The target is an N-acetyltransferase domain-containing protein from the Bacteroidota/Chlorobiota group.

Target sequence: MENNYKVTNNETNQRFEIAIENEIAYLEYRWYKGDLALMHTLVPTEFKRRGIASSLVKFALEYAKEKQLKIIVYCPFVGKYLKNHTEYSFLIDREYTG

Starting nanobody, numbered sequentially along the chain: QVQLQESGGGTVQPGGSLKLSCSAAPELTSRNFPLGWFRQAPGQEREFVAGILWRVGSTYYADSVKGRFTISRDNAMNAVYLQMNSVKAEDTAVYYCAAAFFGDLATNKWDDIYWGQGTQVTVSS

Predicted structure:
């Protein structure tokens, strides 16, 4: 079953967010040398394993594609997501992948 | 050489309008770099006026100009604009176009800044 979570871009706190009841799941980002650096994913414990983290990552990757950005992957979950979704590999900034 | 070229400065009456332009080298518009405007009045430190993140288009304003000035960009011209409306005497300054390879507009952090030569704006009766 596909979960349709609404993702918002909190530019003030530099986070892609999903609000769930009284909690917020997020993917934190920073701007580094003009790239979208994907730093940290947090999903509250009671809401894990519902596809929320994957929804945040997909939104971030589609955002980067739409805005013609490159990404830097610091978040381990984003790295894992990309291994199973190689259609987004072109977004990775090769200068920072070592 | 990385270059920024300002134009559009001049004298304007209080309450009037003026539009500044800045032509940016392609290297400065190739990624989501912060571009924008600072100003410096005599005897004062250079202060932030407005900024834009090139790719995403997010804009940021100093409180003193919010609601009166508008920053925008033109992708085709590699240009950044500052529309100055309802100008006040306190807006008199040299306005500098600026770009940074390292910066975070959300926290107003500009590092490794490239400056234009500046253009004078004078608000007088």

Every structure and every shift in binding described here was computed, and none was checked by measurement.

## N32Y

We begin in CDR1, where the binder's N32 lay against target W31, G34 and L69 and shared a backbone hydrogen bond with G34. Replacement N32Y was predicted to destabilize the complex. The mutant could not be placed reliably, perhaps because a ring needed more room.

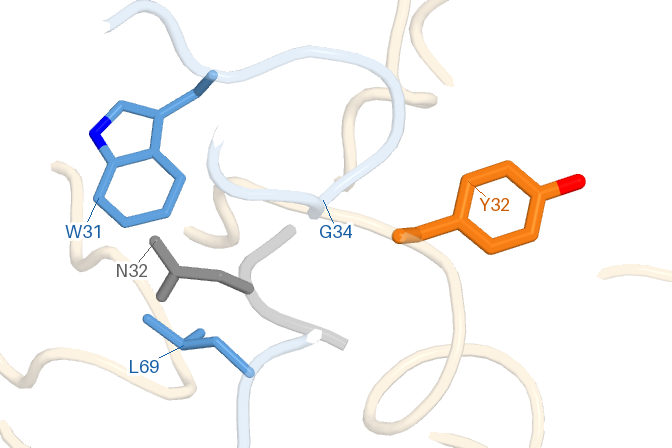
N32Y overlaid on the earlier pose near target W31, G34 and L69, with the old side chain gray, the new one orange and target residues blue. Dashes in these pictures mark polar contacts in a single prediction; a bond that most other predictions lack is treated as absent in the text.

## R55L/D104Q

Binder R55 hydrogen-bonded to target Q68 and touched L69, while binder D104 hydrogen-bonded to target Q14. The pair R55L/D104Q was computed to be roughly affinity-neutral and was not kept. Both bonds disappeared, but the new side chains still touched L69 and Q14, and fresh bonds elsewhere, to target E11 and K33, may have compensated.

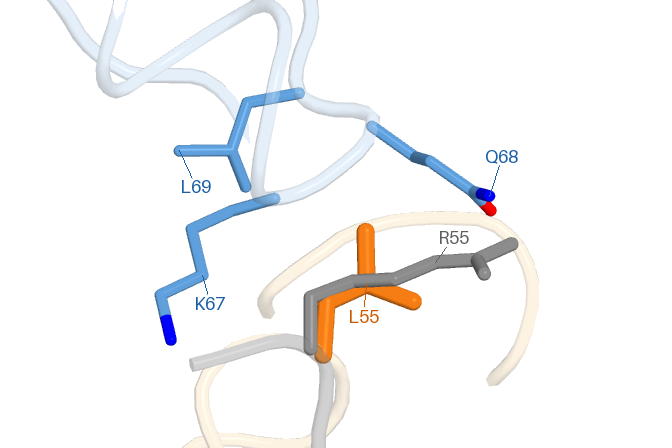
R55L near target K67, Q68 and L69.

## L53V

In CDR2, binder L53 rested on target W31. Following L53V, predicted affinity turned out lower. No dependable pose emerged; valine, shorter and branched next to the backbone, probably fitted the tryptophan less well.

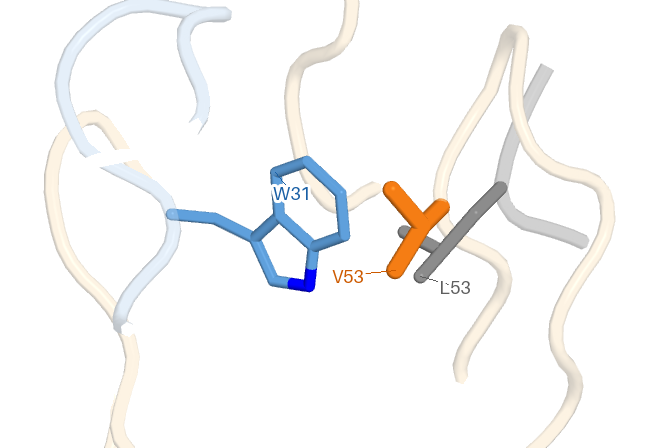
L53V beside target W31.

## R31K/K109R

Binder R31 touched target G34 and formed salt bridges with D35, D93 and E95; binder K109 had no lasting contact. Engineered into the incumbent, R31K/K109R tightened modelled binding, and this mutant took over. Lysine retained G34, D35 and D93 but lost E95, R109 stayed unengaged, and binder D104 released target Q14. These contacts don't explain the gain, and neither replacement can be credited alone.

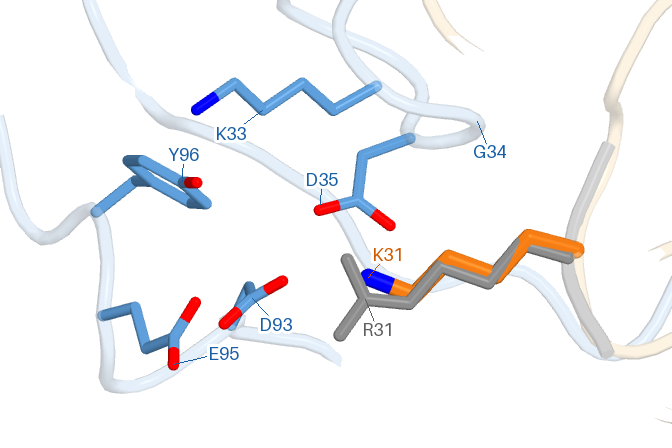
R31K with target G34, D35, D93 and E95.

## N32F

Binder N32 still sat among target W31, G34 and L69. Replacement N32F was predicted to destabilize the complex severely. As with tyrosine, no trustworthy pose was found, which points to the bulky ring rather than tyrosine's hydroxyl.

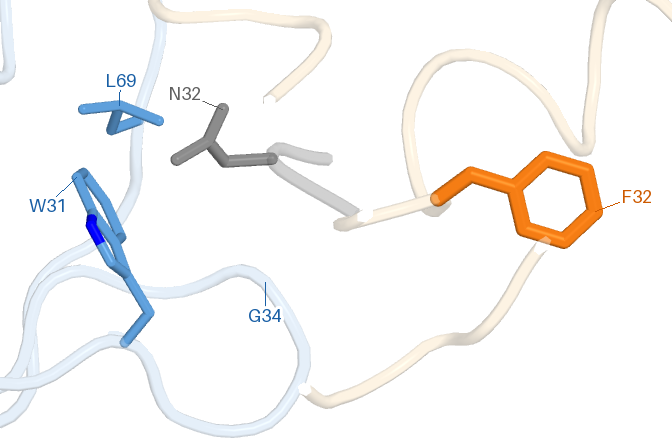
N32F overlaid on the earlier pose, with target W31, G34 and L69.

## F101R

In CDR3, binder F101 only grazed target K33. The calculation marked F101R as affinity-enhancing, making it the incumbent. Arginine merely brushed target K33 and G34, while binder D104 regained its bond to Q14. With so little direct contact, I can only suggest an effect of charge or loop shape.

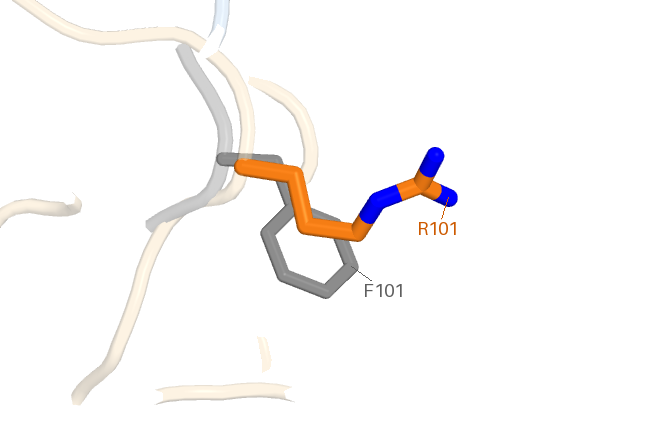
F101R, with no target residue close enough to draw.

## S58D

Binder S58 hydrogen-bonded to target E11. With S58D, computed affinity came out far lower. The mutant had no convincing pose, plausibly because a small hydrogen-bond donor had given way to a larger acid facing another acid.

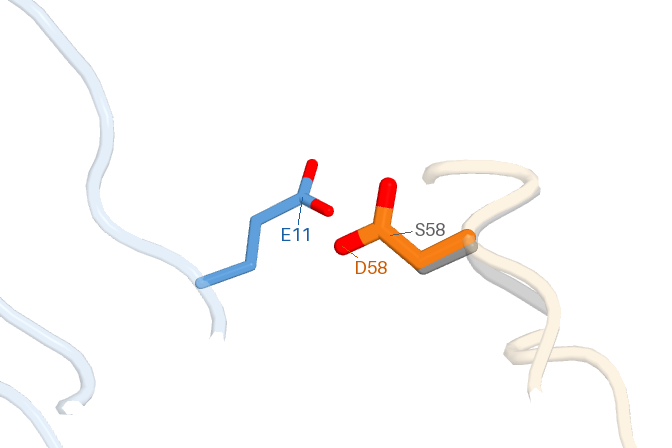
S58D beside target E11.

## S58H

The same serine, partner of target E11, next became histidine. In the incumbent, S58H greatly loosened predicted binding. Again the pose was uncertain. Histidine can donate a hydrogen bond and carries no negative charge, so size and geometry probably mattered here too.

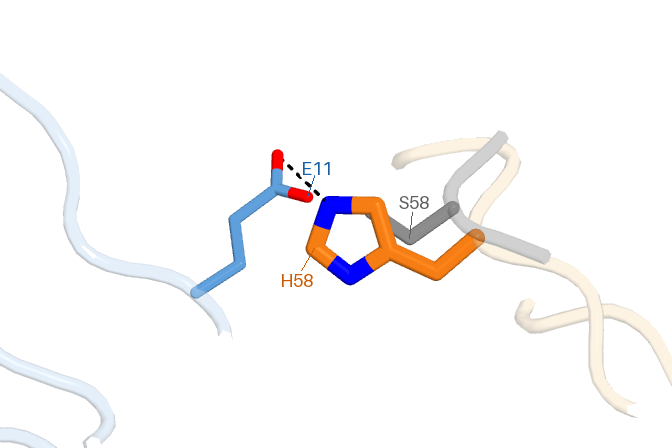
S58H beside target E11.

## L53I

Back at binder L53, the neighbor of target W31, came L53I. It was predicted to destabilize the complex greatly, and no reliable pose remained. Isoleucine matches leucine in size but branches early, like valine, so the tryptophan seemed to select for shape.

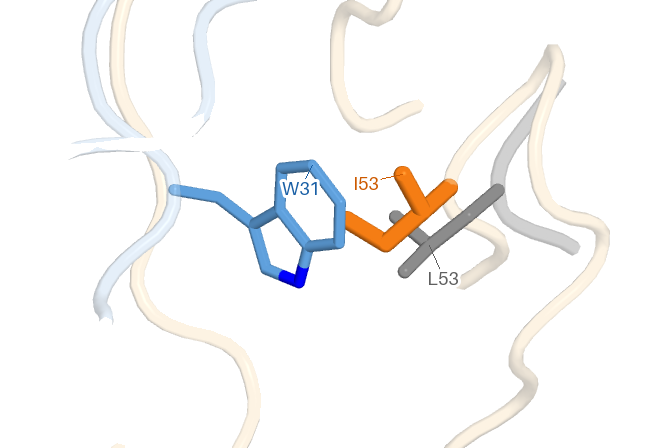
L53I beside target W31.

## F102D

Binder F102 leaned on target K33. Replacement F102D was computed to enhance affinity and joined the incumbent. Aspartate kept that contact and added a hydrogen bond to the K33 backbone, though binder D104 again lost Q14. The new bond likely helped, and an acid may suit a lysine's surroundings, although no salt bridge appeared.

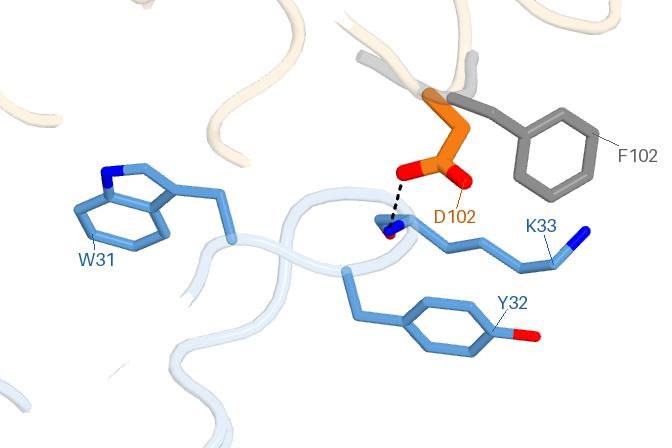
F102D with target W31, Y32 and K33.

## N32T

Now N32T replaced the binder asparagine lying against target W31, G34 and L69. Predicted affinity turned out lower. Threonine preserved the backbone bond to G34 but no longer nestled against that glycine, and binder R55 lost target L69, although binder D104 gained bonds to Q14 and W31. A small residue apparently fitted where rings had not, yet less snugly than asparagine.

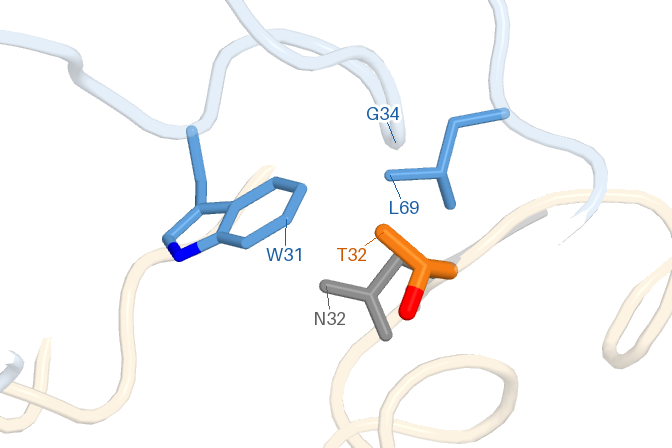
N32T with target W31, G34 and L69.

## K31F/D102N

Binder K31 touched target G34 and paired with D35 and D93, while binder D102 held the backbone of target K33. Introduced into the incumbent, K31F/D102N sharply loosened modelled binding, leaving no credible pose. I suspect the loss of salt bridges, which phenylalanine cannot make, but the two replacements were never separated.

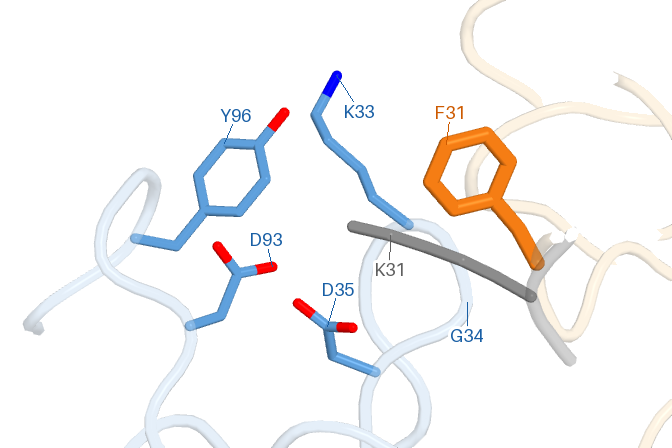
K31F overlaid on the earlier pose, with target G34, D35 and D93.

## F33S/V56L

Binder F33 covered target K33 and G34, and binder V56 nestled among target W31, Y63, K67 and L69. Together, F33S/V56L were predicted to destabilize the complex severely. The pose could not be settled. Serine may have left a gap, leucine may have crowded its site, or both.

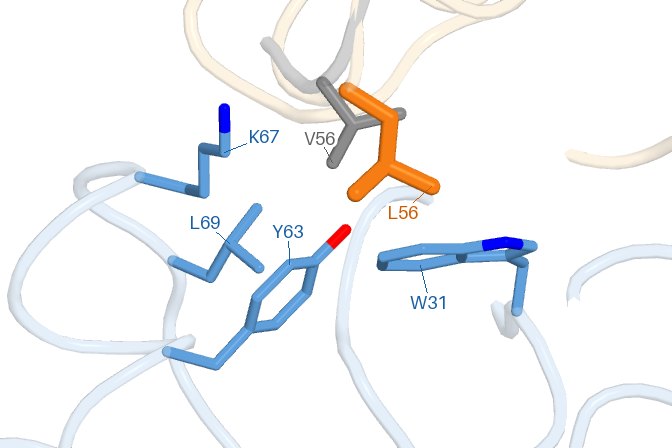
V56L overlaid on the earlier pose, with target W31, Y63, K67 and L69.

## R101E

Binder R101 lay just within reach of target K33 and G34. Replacement R101E was computed to be strongly affinity-reducing. Glutamate skimmed the same residues, so contacts offer no explanation. The predicted order, arginine over phenylalanine over glutamate, suggests a longer-range preference for positive charge.

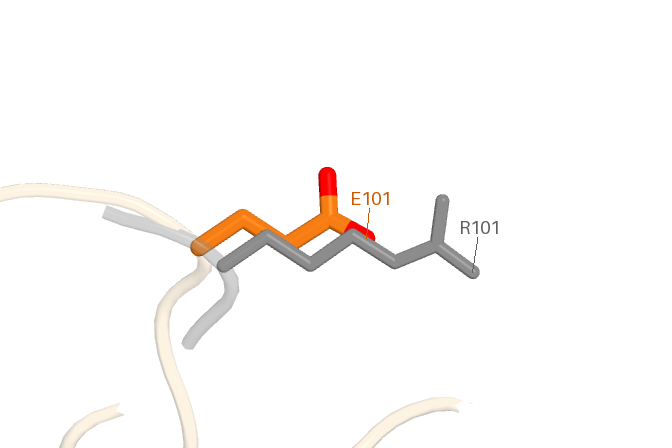
R101E, with no target residue near enough to show.

## F33S/L53I

This mutant altered binder F33, on target K33 and G34, along with binder L53, on target W31. After F33S/L53I, predicted affinity was far lower, with no secure pose. L53I had been similarly damaging alone, so we cannot tell what the serine contributed.

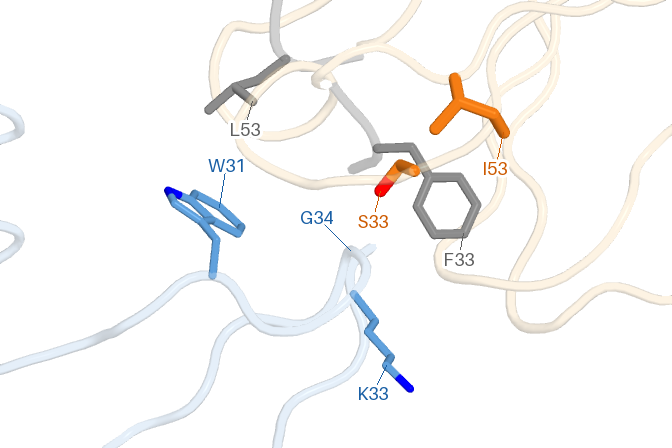
F33S/L53I with target W31, K33 and G34.

## L105Y/W110F

In CDR3, neither binder L105 nor W110 touched the target consistently. Built into the incumbent, L105Y/W110F tightened predicted binding and was kept. Neither new residue made steady contact, but binder D104 now hydrogen-bonded to target Q14 and the W31 backbone and lay against W31. The pair may have repositioned the loop, though the same contacts had not rescued N32T.

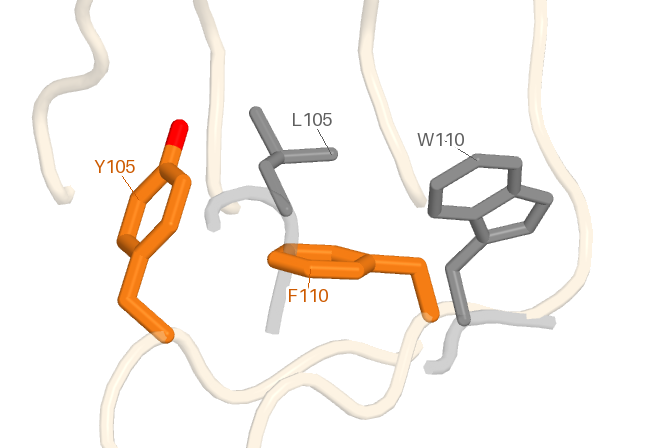
L105Y/W110F with the old binder overlaid on the new pose and no target residue close enough to draw.

## The design and its target

That mutant was the best overall. It carried R31K/F101R/F102D/L105Y/K109R/W110F, had a confidently modelled interface, and was predicted to bind far better than the starting nanobody.

Final sequence: QVQLQESGGGTVQPGGSLKLSCSAAPELTSKNFPLGWFRQAPGQEREFVAGILWRVGSTYYADSVKGRFTISRDNAMNAVYLQMNSVKAEDTAVYYCAAARDGDYATNRFDDIYWGQGTQVTVSS

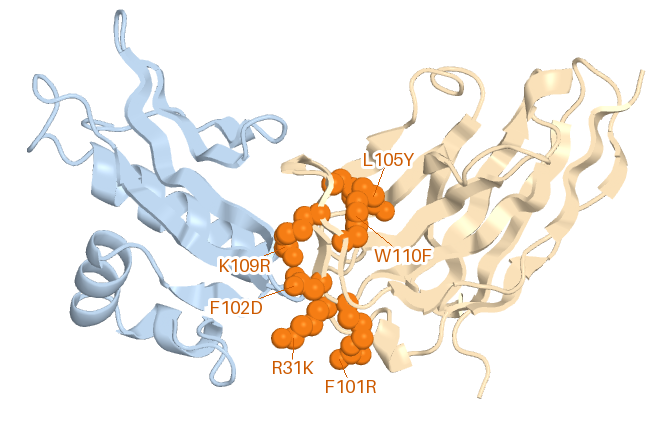
The whole final complex, with the target pale blue, the binder pale orange and side chains that differ from the start as orange spheres.

So what does this target want? The predictions favor a close fit around its W31, K33, G34 and L69. On the binder, that means compact asparagine at 32, leucine at 53 and a small serine at 58 facing target E11. They also favor a positive residue at 31, facing target D35 and D93. Hydrophobic F33 and V56 look worth keeping, although they were changed only in pairs.

In CDR3, the predictions favor arginine at 101, aspartate at 102 to bond with the target's K33 backbone, and Y105 with F110, apparently acting indirectly. Binder D104 and R109 ended up bonded to the backbone of target W31, and D104 also to Q14, though that bond came and went without tracking the outcomes. Positions 55 and 104 tolerated a joint replacement.

The predictions argue against rings or threonine at binder position 32, early-branching side chains at 53, aspartate or histidine at 58, and an acid at 101.